# Fitting an antibody to a bacterial cytoskeletal protein

A lysine on a loop of the target, a bacterial polymer-forming cytoskeletal protein, meets both chains of the starting antibody Fv. VH packs against it and pairs its charge with a glutamate, while VL offers hydrogen bonds. All structures and binding outcomes here are computed, not measured.

Target sequence: MAEFKLDGRMKVKTLKENFKNSFGATLRVYKSITCKGAFADENATLASIRAEGTKGGELVVKGNIKVGNFENKIAELYGIGVQVANADNSALADNDITISAAGK

Starting design: VH: QVQLVQSGAEVKKPGASVKVSCKASGYTFTRTVMHWVRQAPGQGLEWMGYIDPADGEAKYNEKFKGKATMTSDTSASTAYMELSSLRSDDTAVYYCAREKGRRGTGFAYWGQGTTVTVSS VL: DIVMTQSPSTLSASVGDRVTITCKASQSVLNLLAWYQQKPGKAPKLLISDATKLQSGVPSRFSGSGSGTEFTLTISSLQPDDFATYFCQQNTPLSSTFGQGTKLEIK

Modelled complex:
């Protein structure tokens, strides 16, 4: 099962690349937890865009995690919004499938 | 579960302002934006914009910039929309609406609507 | 801005008919497209999200298809309860736009 580790030092660009390389799916990263408005700055670190009151920290991203649970965990740790899309970014993936399945 | 309750009907004269409220319950208020949708008598639905309670920023349909002001009070789990300088063509039903989740697909939850009537 | 063009504006049909309503976007909206039914005096009711996903409690005679720029709502066998106005809606992270509506009338 593919996986990778993230923490606050990781740039948004690197997070998106690691997600794509590990699972084949496209990760959309927003500044706001609501997934509305602008995408997060790709050159910013996760720590620098982390919302006040969140702890940040380390997360091991495993391919067997459901899309909805992954998106909720990022919101909890960093207070930012993410959405998992399919490989060619043509549709958002269902919350109830795994992130590995979203990439196929 | 999720419930959106709007303030009652308003009758106003031209030139006045009105502030419509939308009280949310059954979910974490700051996790989704609150949309506002207008429907004039006999007409279709018009998206007016949203308020993002996570950061307090609003996004407006260009048509309603300067007419509508959208805010929220996170301690009260309430969104507000104020309409200024009312004219008779602002007469409409105004809805608050929320998406099912952070995915931005379809408004699954709607307030009951607030009728604003502007008459001279 | 993304323009949503809905056709037809009015549709006359009989109970039991198969009806199709089309919605075209001026640019790709991925699958971020919803369909609503609205009856007079009521808030809109979400029928279909994500272009194809039928909402809980919505009859299976309703279906949605399409992605990108062209989308279709189909009612496979029209029932008396289905006479209403239907709206498509794109809802991206930056904006939302409704189609102008299709009034479905009894023939």

That lysine is target K36. Numbering is sequential along each chain, and each mutant is compared with the working design, the best so far.

## VL N91→Q

VL N91, in CDR-L3, hydrogen-bonds to target K36. Would a longer amide make the antibody bind any differently?

Result: No, predicted binding is essentially unchanged, and asparagine stays. Glutamine only grazes the lysine, and contacts from VH Y50, VL L30 and VL N31 also drop away, suggesting some tolerance in this network.

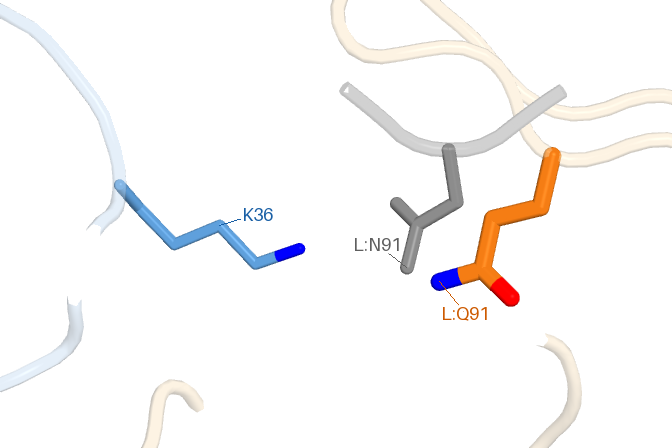
VL N91→Q beside target K36, with the old side chain gray, the new one orange and the target blue. The close-ups each come from a single predicted structure, whose polar contacts are dashed; the text follows the consensus of the predictions, so the two can differ.

## VH V33→I + Y50→F

VH V33 (CDR-H1) rests against target T34 and K36. VH Y50 (CDR-H2) lies against that lysine and hydrogen-bonds to the target G37 backbone. Would these mutations help or hurt?

Result: They are predicted to hurt badly and are dropped. No reliable bound arrangement emerges. Crowding by isoleucine or loss of the tyrosine hydroxyl could be responsible, but the two cannot be separated.

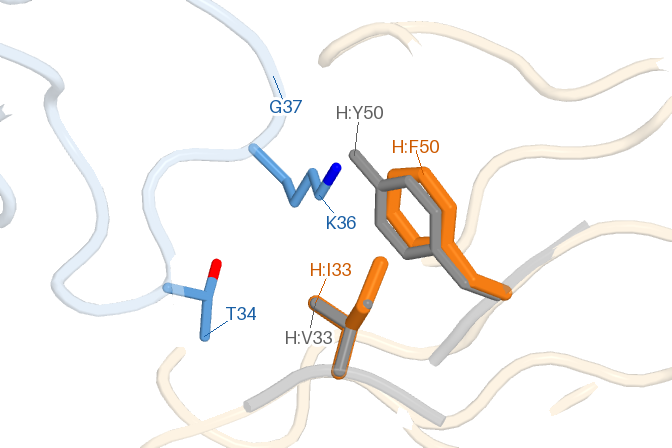
VH V33→I + Y50→F with target T34, K36 and G37.

## VL N91→D

Aspartate places a negative charge where VL N91 hydrogen-bonds to target K36. Would this mutant lose grip?

Result: No, its modelled grip stays about the same, and it is not adopted. A salt bridge replaces the hydrogen bond, perhaps adding little because VH E99 already pairs with the lysine.

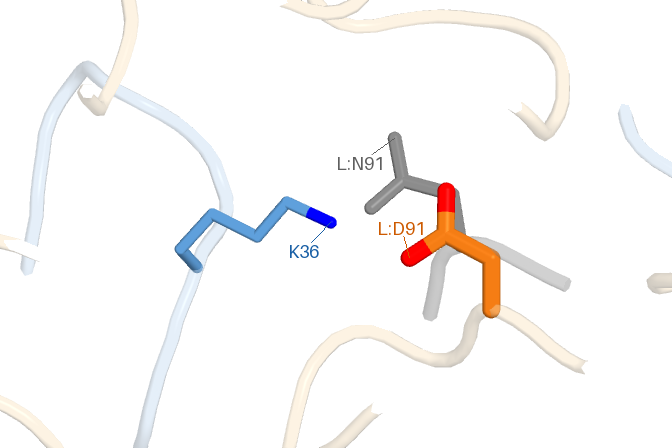
VL N91→D beside target K36.

## VH Y50→R + VL P93→L

VH Y50 contacts target K36 and G37. VL P93, in CDR-L3, leans on target Y30 and shares a backbone hydrogen bond with target G37. What happens to binding when both change?

Result: It is predicted to fall sharply, so neither mutation is kept. The complex cannot be modelled with confidence. Arginine may repel the lysine, or losing proline may loosen the loop.

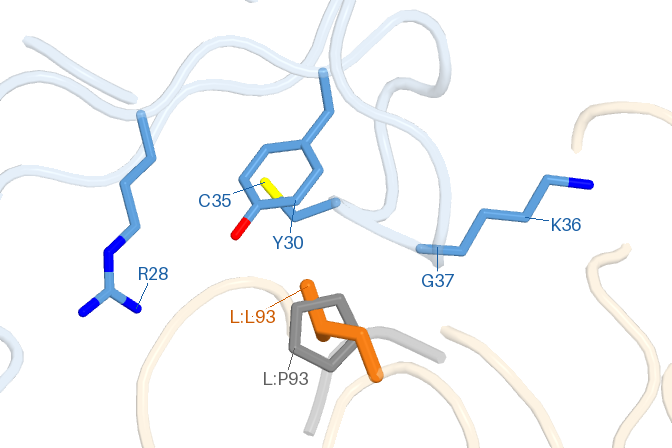
VL P93→L with target R28, Y30, C35, K36 and G37.

## VH T32→S

VH T32, in CDR-H1, only brushes target T34. Should we expect removing its methyl group to boost binding?

Result: No, expect no real change, and threonine stays. Serine makes the same faint contact, so the methyl probably contributes little.

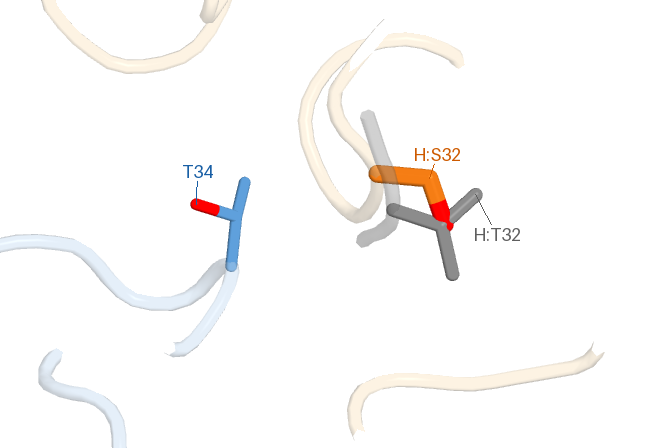
VH T32→S beside target T34.

## VL L30→E

VL L30, in CDR-L1, sits against target S90. What is the net effect of trading this hydrocarbon side chain for an acid?

Result: A net gain in predicted binding, and this becomes the working design. Glutamate packs against target S90 and A91 and forms a salt bridge with target R28, on a strand. The new charge pair is the likely benefit.

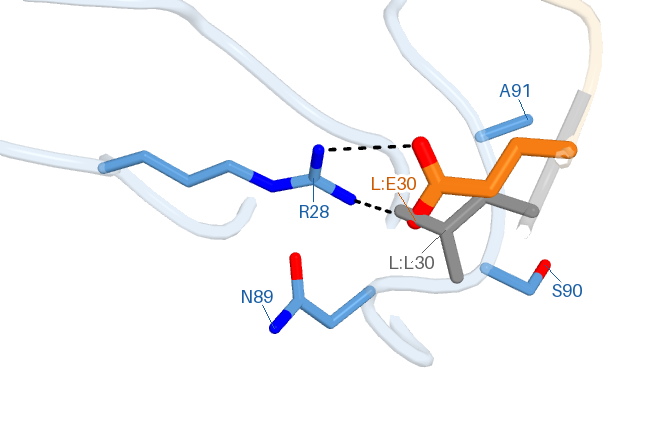
VL L30→E with target R28, N89, S90 and A91.

## VL E30→I

VL E30 now engages target R28, S90 and A91. Would isoleucine leave the antibody binding any differently?

Result: Yes, far more weakly in the prediction, so glutamate stays. Like the original leucine, isoleucine packs only against target S90. Both nonpolar residues trail glutamate, supporting the inference that the salt bridge matters.

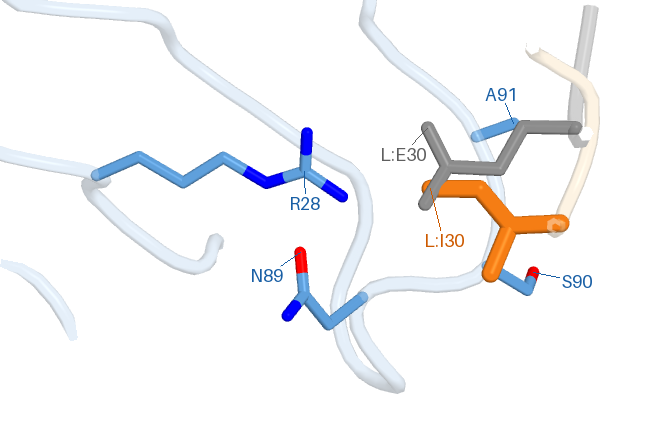
VL E30→I with target R28, N89, S90 and A91.

## VH A54→E

VH A54, in CDR-H2, lightly touches target S32, I33 and T34. Would glutamate here help or hurt?

Result: It hurts computed binding greatly, and alanine stays. Glutamate packs against target I33 but finds no positive partner. An unpaired acid beside a hydrophobic side chain, near VH D52 and D55, is plausibly costly.

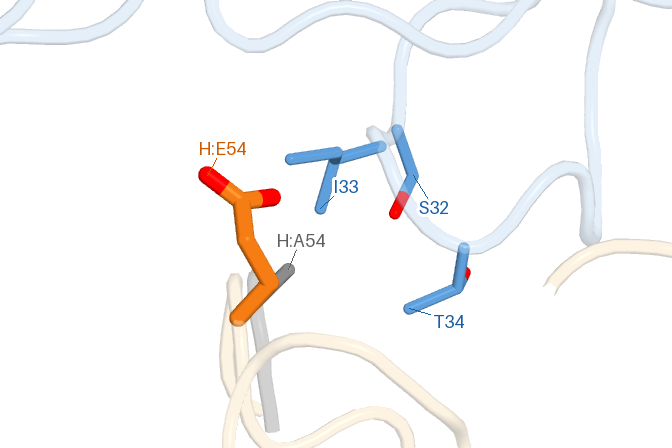
VH A54→E with target S32, I33 and T34.

## VL P93→W

VL P93 meets target Y30 and bonds to target G37 through its backbone. Would a bulky tryptophan cost the antibody grip?

Result: No, the predicted grip is much the same, and the working design stands. Tryptophan keeps both contacts and reaches target R28 and F39, while VL L94 loses its packing against target G37. Gains and losses may cancel.

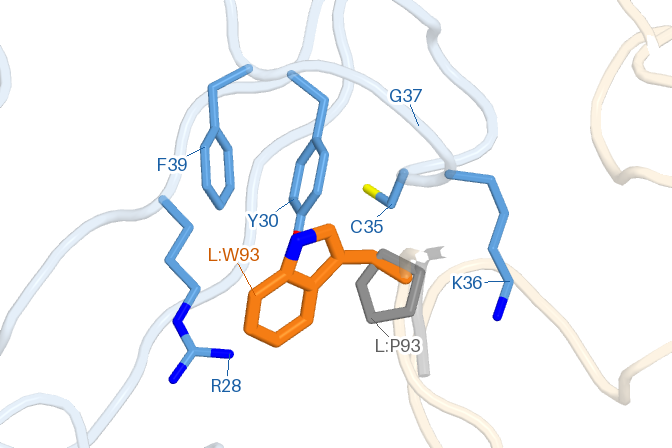
VL P93→W with target R28, Y30, G37 and F39.

## VH V33→Q + H35→Q

In CDR-H1, VH V33 packs against target T34 and K36, while VH H35 scarcely reaches the lysine. What happens to binding with glutamine at both positions?

Result: It is expected to drop steeply, and the pair is discarded. No trustworthy complex is predicted. Replacing a compact nonpolar contact may disturb the fit, though the histidine mutation could also be responsible.

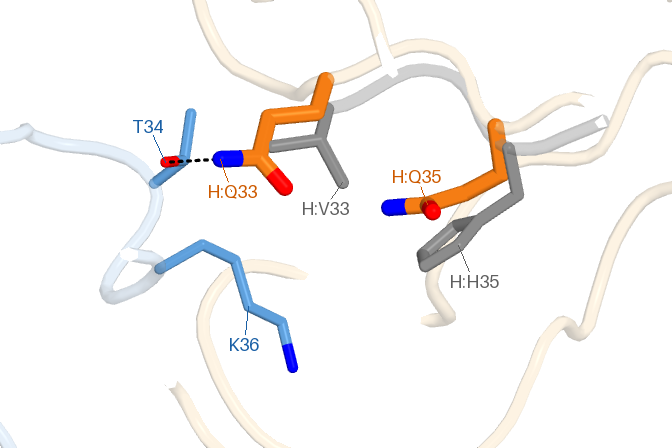
VH V33→Q + H35→Q with target T34 and K36.

## VH R31→S

VH R31, in CDR-H1, lies against target I33. Should we expect a boost from the much smaller serine?

Result: No, expect little change, and arginine stays. Serine merely skims target I33 and T34, so the arginine's packing seems dispensable.

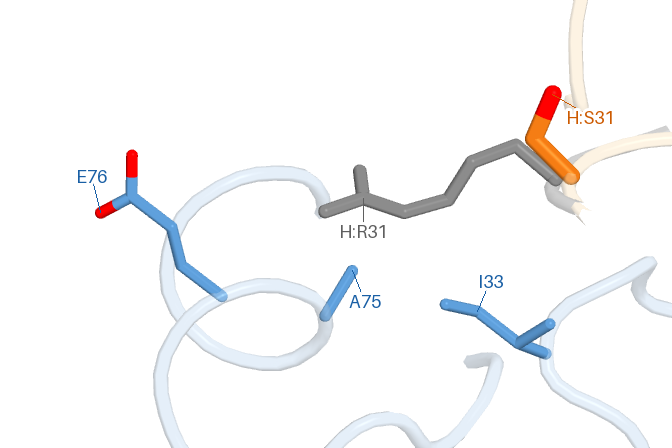
VH R31→S with target I33, A75 and E76.

## VL L94→Q

VL L94, in CDR-L3, rests on target G37. What is the net effect of a polar glutamine here?

Result: No net effect on predicted binding, so leucine remains. The contact fades, suggesting that it carries little of the interface.

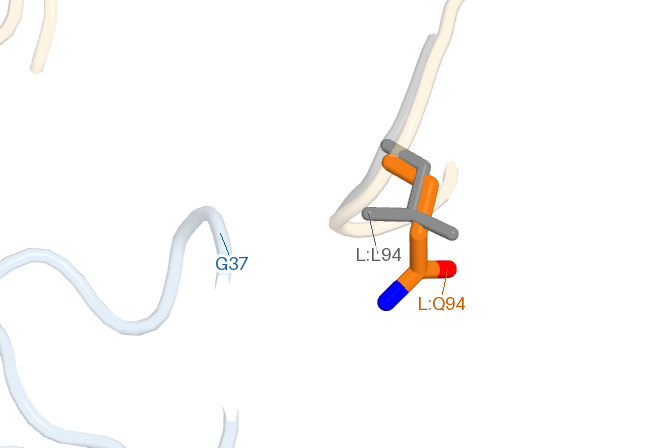
VL L94→Q beside target G37.

## VH D52→F

VH D52, in CDR-H2, hydrogen-bonds to target S32 and T34 and packs against the latter. Would phenylalanine make the antibody bind any differently?

Result: Yes, it is predicted to bind far more weakly, and aspartate stays. The ring lies against target K31 and S32, while VH V33 and R102 lose their packing on target T34. VH R31 gains hydrogen bonds to target S32, I33 and E52, but these apparently cannot replace a carboxylate suited to the loop's hydroxyl-bearing residues.

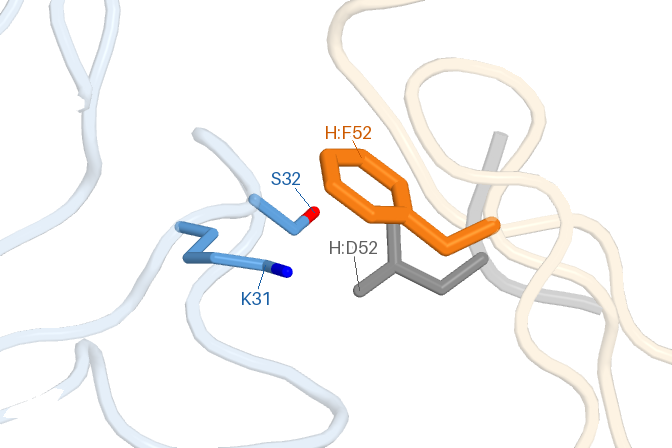
VH D52→F with target K31 and S32, the old binder laid onto the new pose.

## VH T30→Y

VH T30, in CDR-H1, makes only glancing contact with target I33 and T34. Would tyrosine help or hurt?

Result: Neither, really, in the prediction, and threonine remains. Tyrosine settles against target I33. As with VH R31→S, packing on this isoleucine seems to matter little.

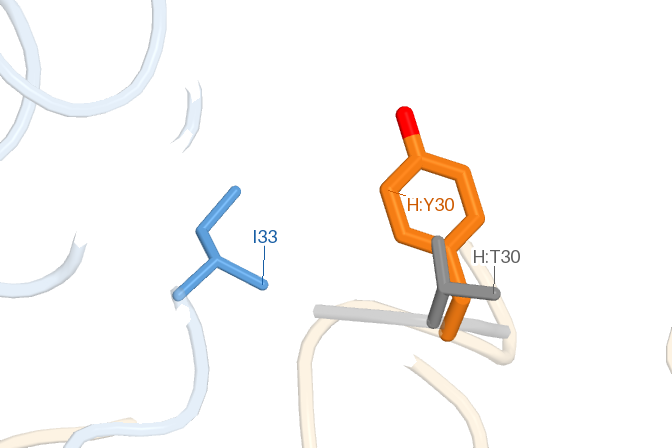
VH T30→Y beside target I33.

## VL P93→H

VL P93 touches target Y30 and holds target G37 backbone to backbone. Would a histidine mutant lose grip?

Result: No, its predicted grip tightens, and it becomes the working design. Histidine preserves those contacts, reaches target F39 and adds a side-chain hydrogen bond to the target G37 backbone. Tryptophan also reaches target F39 without benefit, so the added bond or the smaller ring probably makes the difference.

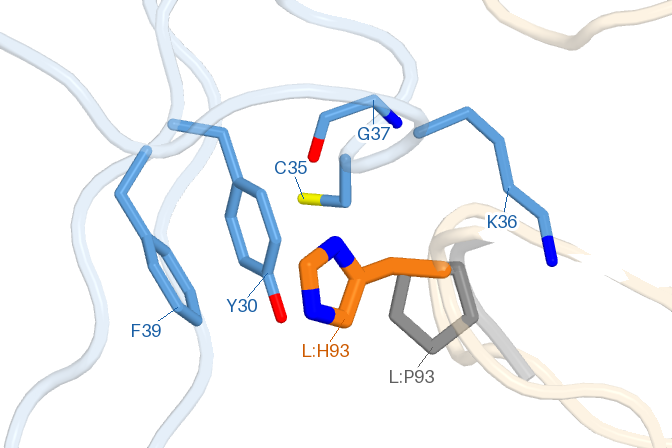
VL P93→H with target Y30, C35, K36, G37 and F39.

## VH D55→N + F107→L

VH D55 (CDR-H2) just grazes target S32, and VH F107 (CDR-H3) has no consistent target contact. What happens to binding when both change?

Result: It is predicted to go up, and both mutations join the working design. Their contacts are unchanged and do not explain the gain. Removing a charge or repacking CDR-H3 might contribute, but neither mutation can be credited alone.

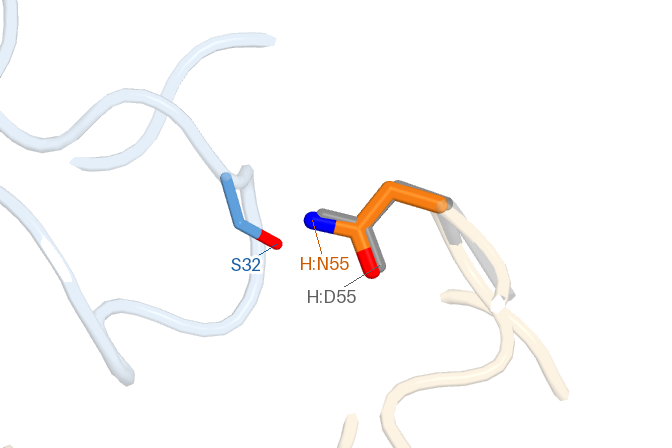
VH D55→N beside target S32.

## The final design

The best design carries VL L30→E + P93→H and VH D55→N + F107→L. Its interface is confidently modelled, and its predicted binding is far better than the starting design's.

Final design: VH: QVQLVQSGAEVKKPGASVKVSCKASGYTFTRTVMHWVRQAPGQGLEWMGYIDPANGEAKYNEKFKGKATMTSDTSASTAYMELSSLRSDDTAVYYCAREKGRRGTGLAYWGQGTTVTVSS VL: DIVMTQSPSTLSASVGDRVTITCKASQSVENLLAWYQQKPGKAPKLLISDATKLQSGVPSRFSGSGSGTEFTLTISSLQPDDFATYFCQQNTHLSSTFGQGTKLEIK

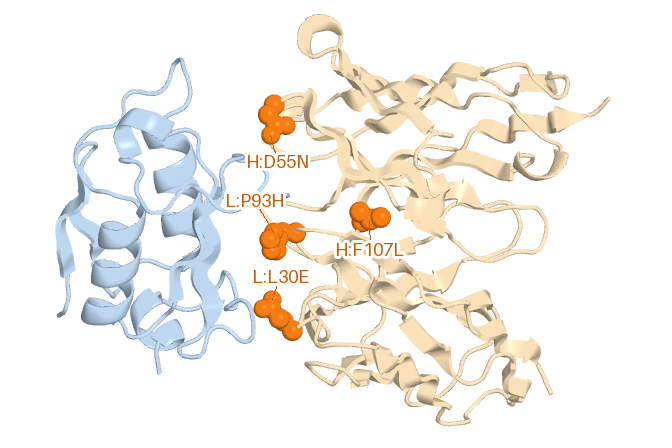
The final complex, with the target pale blue, the binder pale orange and side chains that differ from the start as orange spheres.

## What this target wants

The predictions favor enclosing target K36 with nonpolar packing from VH V33 and Y50, a countercharge from VH E99, and hydrogen bonds from VL N91 and the VL T92 backbone. Nearby, they favor a short hydrogen-bonding acid at VH 52 for target S32 and T34, and histidine at VL 93, which both packs against target Y30 and F39 and bonds to target G37.

They also favor glutamate at VL 30, opposite target R28, and the VH N55 and L107 pair. In the final model, VH R103 pairs with target E71, VL K53 pairs with target D94 and D96, and VH R102 hydrogen-bonds to target N72. No mutant probes these three positions or VH E99.

The mutations tried at VH 30, 31 and 32 and VL 91 and 94 change predicted binding little. The predictions argue against a nonpolar residue at VL 30, phenylalanine at VH 52, glutamate at VH 54, and the double mutations that disturb VH V33 or Y50. Added packing alone earns little in these models, which favor polar groups that reach an unclaimed partner on the target.